Q: The target is a thioredoxin family protein from Bacteroidota: MVAASSSLVLVDFGSRYCGACKKLIPVLDSLKANSAFTPKVISIEVYDNTNLAKELKVNVLPTLVLYKDGKEVWKKQGFSSTAQVIAQTELAKNGLAANNK
The starting binder is a nanobody, numbered sequentially along its chain: QVQLQESGGGLVQPGGSLRLSCAASGDTFSIILMGWYRQSPGKQRELVATIDSDGNAVHVYSVKGRFTISRENAKNAWYLQMNSLKPEDTGVYYCHARLRSGGESWGQGTQVTVSS
Where do they meet?

A: The site spans the target's helical stretch from Val46 to Lys54, its loops at Tyr17–Cys18 and Val58–Leu61, and Gln77–Gly78. The nanobody engages mainly through CDR2 and nearby framework. Every structure here is predicted, and every outcome is computed from those structures, not measured. The starting design is the first reference.

Q: What does the nanobody edit p.Asn56Leu/p.Ala57Pro/p.Val58Gly do?

A: In CDR2, Asn56 rests on target Lys54, Ala57 grazes target Asn59, and Val58 lies against target Asn59 and Leu61. The result is a large predicted loss, with no reliable pose. Proline and glycine may disturb the backbone, but the edits cannot be separated.

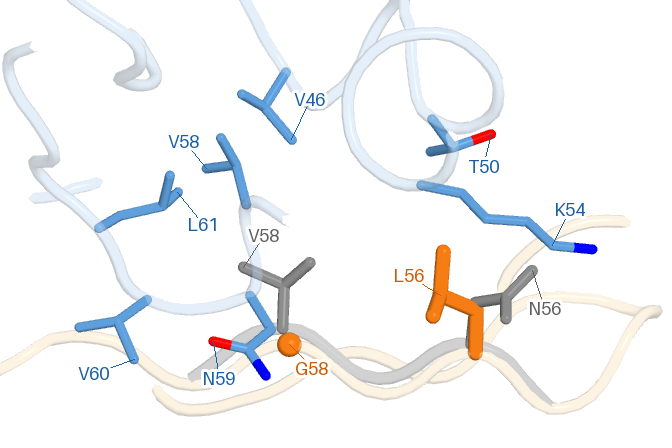
Edits p.Val58Gly/p.Asn56Leu overlaid on the reference pose near target Lys54, Asn59 and Leu61, with old side chains gray, new ones orange and target residues blue. These views use one predicted model apiece and draw its polar contacts as dashes; the text counts only contacts that most of the models share.

Q: And p.Ile32Tyr/p.Asp52Phe/p.Asn56Ser?

A: Ile32 in CDR1 has no lasting contact, Asp52 in CDR2 brushes target Thr50, and Asn56 meets target Lys54. The set is predicted to be beneficial and becomes the reference. Phe52 packs against target Thr50, and the binder's own Thr50 gains a hydrogen bond to target Tyr47. Tyr32 stays free, while Ser56 only skims the lysine. Better packing along the helix may explain it.

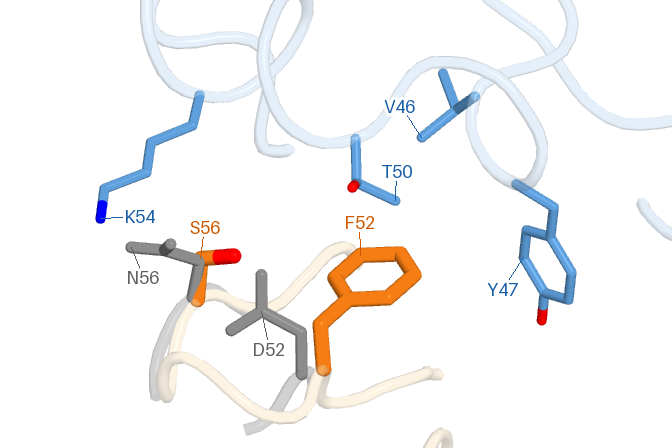
Edits p.Asp52Phe/p.Asn56Ser beside target Tyr47, Thr50 and Lys54.

Q: What about p.Val58Ala?

A: Binder Val58 sits against target Asn59 and Leu61. Trimming it brings a large predicted loss, and no dependable pose remains. A methyl group is probably too small to cover this largely nonpolar patch.

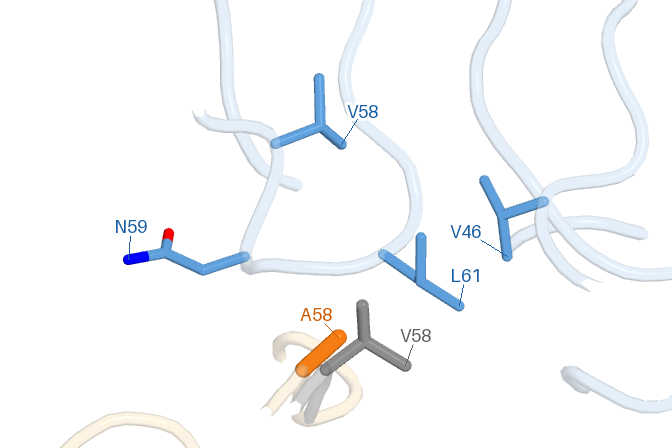
Edit p.Val58Ala near target Val46, Asn59 and Leu61.

Q: How does p.Phe52Asp/p.Ser56Asn/p.Val58Phe fare?

A: Phe52 leans on target Thr50, Ser56 skims target Lys54, and Val58 covers target Asn59 and Leu61. The trial is predicted to be strongly deleterious. The pose is too uncertain to show which edit is responsible.

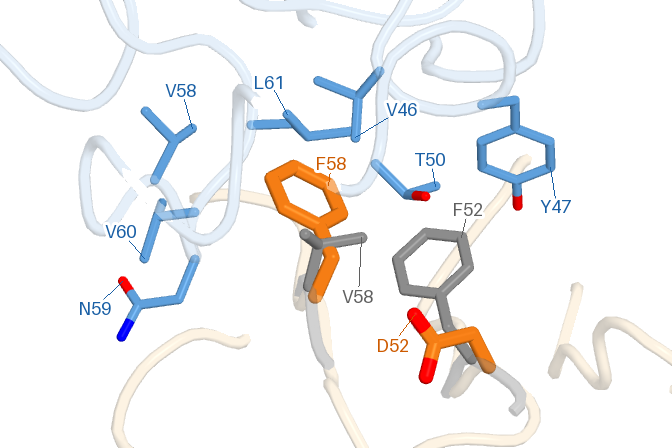
Edits p.Val58Phe/p.Phe52Asp overlaid on the reference pose near target Thr50 and Leu61.

Q: What happens with p.Leu33Ile/p.Thr50Leu/p.Val58Tyr?

A: Binder Leu33 and Thr50 both contact target Tyr47, the threonine through a hydrogen bond, while Val58 meets target Asn59 and Leu61. A large loss is predicted. The nanobody docks differently, with the new residues on target Ala83, Ala87 and Glu90. Leucine cannot make threonine's hydrogen bond, which may contribute.

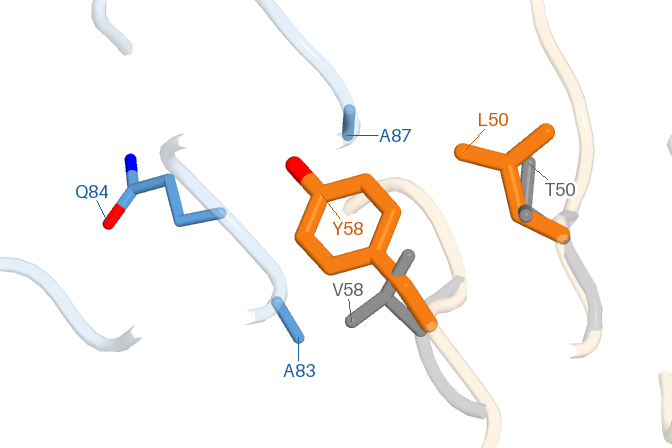
Edits p.Val58Tyr/p.Thr50Leu, with the binders superposed, near target Ala83, Gln84 and Ala87.

Q: And p.Asp54Leu/p.Val58Phe/p.Arg98Lys?

A: Asp54 in CDR2 forms a salt bridge with target Lys54, and Val58 touches target Asn59 and Leu61. Arg98 in CDR3 rests on target Tyr47, near the like-charged target Arg16. This too is a large predicted loss. Phe58 additionally reaches target Val46, Ala53 and Val58, but Leu54 hardly meets the lysine, and binder Thr50 loses its hydrogen bond. The lost polar contacts may outweigh the added packing.

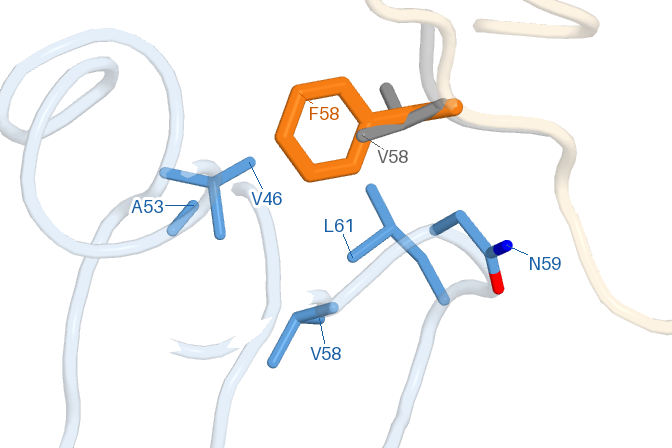
Edit p.Val58Phe among target Val46, Ala53, Val58, Asn59 and Leu61.

Q: What does p.Asp54Asn do?

A: Binder Asp54 pairs with target Lys54. Replacing it gives a large predicted gain and a new reference. Asn54 hydrogen-bonds to target Asn51, to the backbone of target Thr50 and, through its own backbone, to target Lys54. Phe52 also settles onto target Tyr47. An amide can both donate and accept hydrogen bonds, which seems to suit this helix better than a charge.

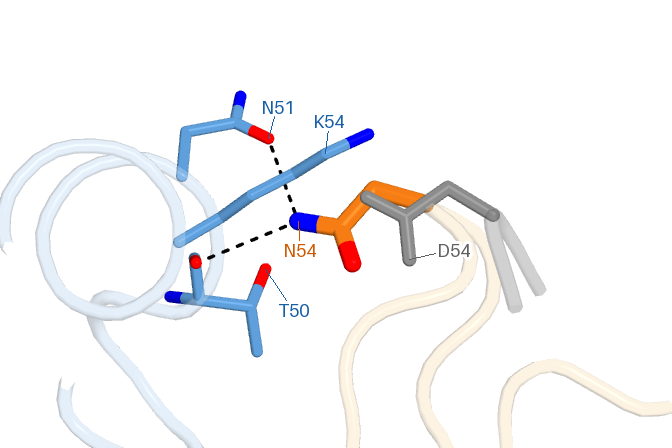
Edit p.Asp54Asn beside target Thr50, Asn51 and Lys54.

Q: What about p.Phe52Asp/p.Ser53Arg/p.Arg98Pro?

A: Phe52 now covers target Val46, Tyr47 and Thr50, and Ser53 in CDR2 has no stable partner. Arg98 hydrogen-bonds to target Tyr17 and lies against target Tyr47. The prediction is a large loss. Asp52 and Pro98 make only glancing contacts, Arg53 finds none, and binder Thr50 loses its hydrogen bond. Weaker packing around target Tyr47 is a likely cause.

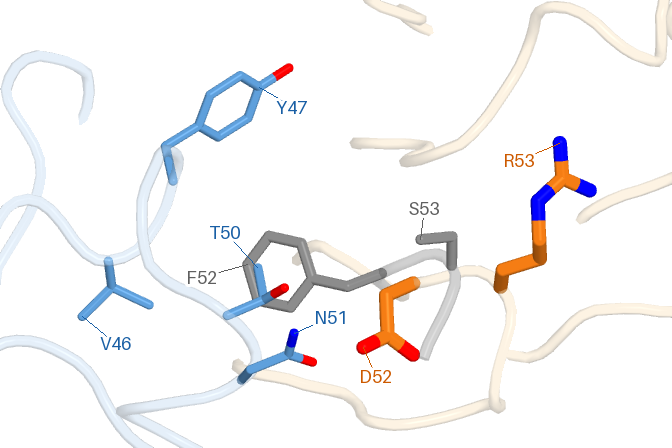
Edits p.Phe52Asp/p.Ser53Arg near target Val46, Tyr47, Thr50 and Asn51.

Q: And p.Phe52Asp/p.Val58Phe/p.Arg98Lys?

A: These residues contact the target's helix, its Asn59 and Leu61, and its Tyr17 and Tyr47, respectively. Changing them together is predicted to be strongly deleterious. No trustworthy pose emerges, so contacts offer no explanation.

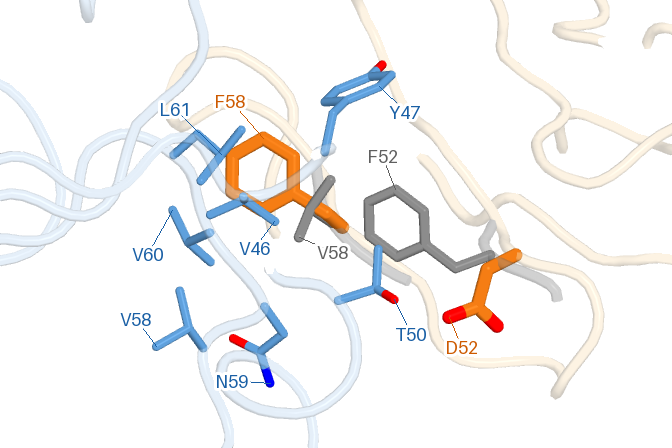
Edits p.Val58Phe/p.Phe52Asp overlaid on the reference pose near target Tyr47 and Leu61.

Q: How does p.Tyr32Trp/p.Phe52Thr/p.Ser56Thr fare?

A: Tyr32 brushes target Tyr47 and Thr50, Phe52 packs there, and Ser56 rests on target Lys54. A large predicted loss follows, again without a settled pose. Losing the ring at 52 may matter, though this trial does not isolate it.

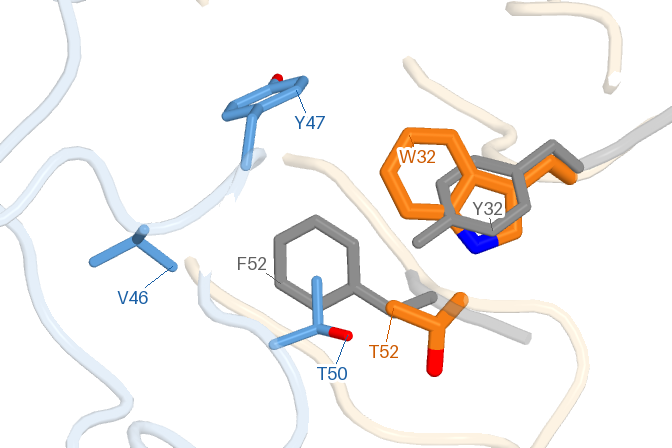
Edits p.Tyr32Trp/p.Phe52Thr overlaid on the reference pose near target Val46, Tyr47 and Thr50.

Q: What about p.Ala57Tyr?

A: Ala57 lightly touches target Val58 and Asn59. The edit is predicted to be neutral, so the reference stands. Tyr57 lies against target Asn59, suggesting room for a ring but little reward for that contact alone.

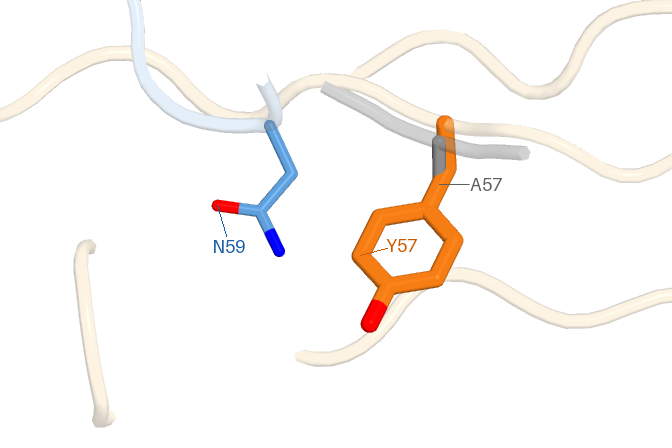
Edit p.Ala57Tyr beside target Asn59.

Q: And p.Phe52Asp/p.Ser56Asn/p.Arg98Tyr?

A: Phe52 covers the target helix, Ser56 meets target Lys54, and Arg98 contacts target Tyr17 and Tyr47. Together the edits produce a large predicted loss. Asn56 keeps the lysine contact, but Asp52 disengages and Tyr98 only grazes target Tyr17. Binder Asn54 loses its hydrogen bonds, suggesting that they depend on its neighbors.

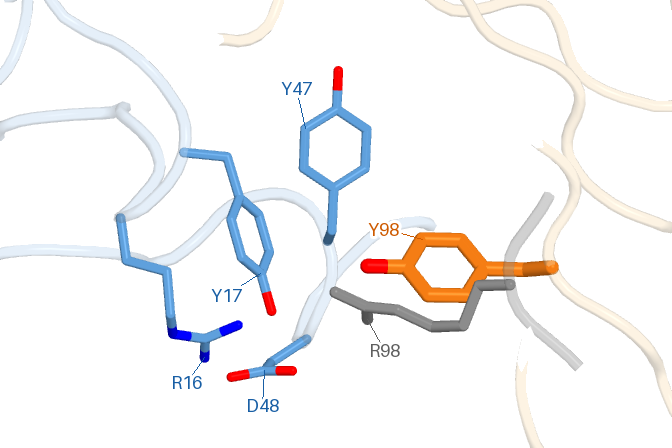
Edit p.Arg98Tyr near target Arg16, Tyr17 and Tyr47.

Q: What does p.Ser56Asp do?

A: Ser56 rests against target Lys54. The edit is predicted to be strongly deleterious. Asp56 forms a salt bridge with the lysine, but binder Asn54 loses its hydrogen bonds to the helix. The new charge pair apparently displaces a more valuable network.

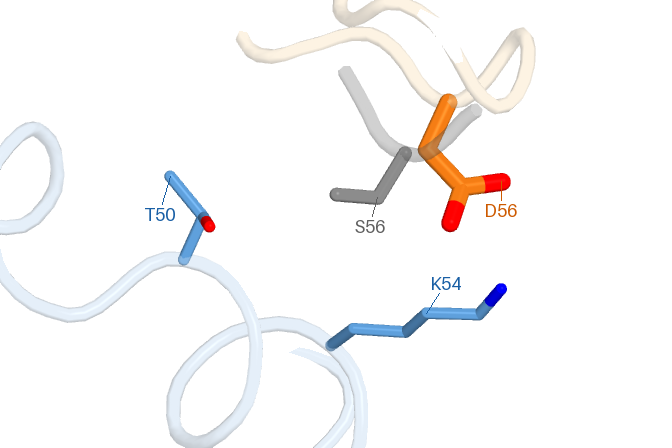
Edit p.Ser56Asp beside target Thr50 and Lys54.

Q: What happens with p.Phe29Ser/p.Ala57Tyr/p.Val58Phe?

A: Phe29 in CDR1 has no persistent contact, Ala57 skims target Val58 and Asn59, and binder Val58 meets target Asn59 and Leu61. This is a predicted gain, and it becomes the reference. Phe58 extends to target Val46, Ala53 and Val58, Tyr57 hydrogen-bonds to target Asn59, and Ser56 bonds to the backbone of target Thr50. Ser29 stays free, and some framework contacts with target Tyr17 disappear. Fuller packing between helix and loop plausibly helps, but Phe58 also appears in losing trials and is never tested alone.

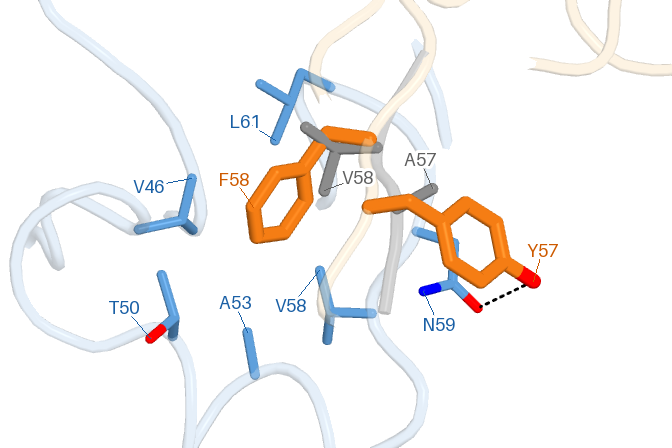
Edits p.Val58Phe/p.Ala57Tyr among target Val46, Ala53, Val58, Asn59 and Leu61.

Q: What about p.Phe52Tyr?

A: Phe52 lies on target Tyr47 and Thr50. Adding a hydroxyl causes a large predicted loss. Tyr52 hydrogen-bonds to the backbone of target Val46 but no longer packs against target Tyr47. Accommodating the polar tip probably pulls the ring out of place.

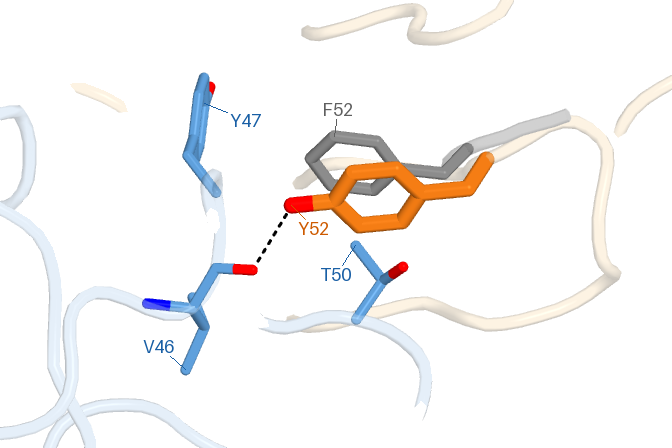
Edit p.Phe52Tyr beside target Val46, Tyr47 and Thr50.

Q: And p.Phe52Asp/p.Tyr57Thr/p.Phe58Val?

A: Phe52 covers target Tyr47 and Thr50, Tyr57 bonds to target Asn59, and Phe58 spans the target's helix and loop. The outcome is a large predicted loss. Asp52 and Thr57 scarcely reach the target, binder Val58 retains only target Asn59 and Leu61, and Asn54 loses hydrogen bonds. The smaller side chains probably leave the interface underfilled.

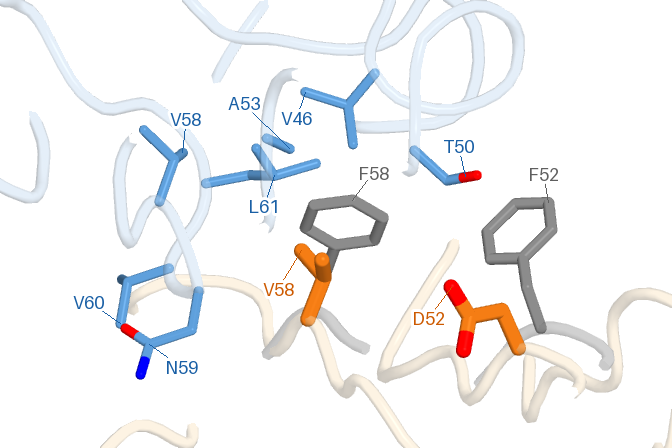
Edits p.Phe58Val/p.Phe52Asp near target Val46, Thr50, Ala53 and Leu61.

Q: Which design comes out best overall?

A: The one carrying p.Phe29Ser/p.Ile32Tyr/p.Asp52Phe/p.Asp54Asn/p.Asn56Ser/p.Ala57Tyr/p.Val58Phe, a large predicted gain over the start, with a confidently modelled interface: QVQLQESGGGLVQPGGSLRLSCAASGDTSSIYLMGWYRQSPGKQRELVATIFSNGSYFHVYSVKGRFTISRENAKNAWYLQMNSLKPEDTGVYYCHARLRSGGESWGQGTQVTVSS

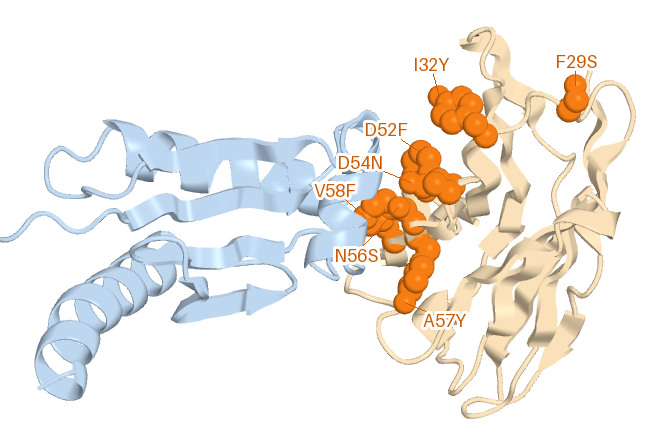
The final complex, target pale blue and binder pale orange, with side chains that differ from the start as orange spheres.

Q: What does this target want from a binder?

A: The predictions favor a CDR2 that combines nonpolar packing with neutral hydrogen bonding. That means phenylalanine at 52 against target Tyr47 and Thr50, asparagine at 54 along the helix, and a small serine at 56. Position 58 needs nonpolar bulk near target Leu61: valine serves, and the best design pairs phenylalanine with Tyr57.

Around this core, binder Leu33 and Thr50 hold target Tyr47, while Leu47 and Arg98 contact target Tyr17. Binder His59 and Tyr61 pair backbones with target Asn59 and Leu61, and Lys64 bonds to target Gln77, though those positions go untested.

The predictions disfavor shrinking 58 to alanine, replacing Phe52 even with tyrosine, and placing aspartate at 54 or 56, despite the salt bridge each offers to target Lys54.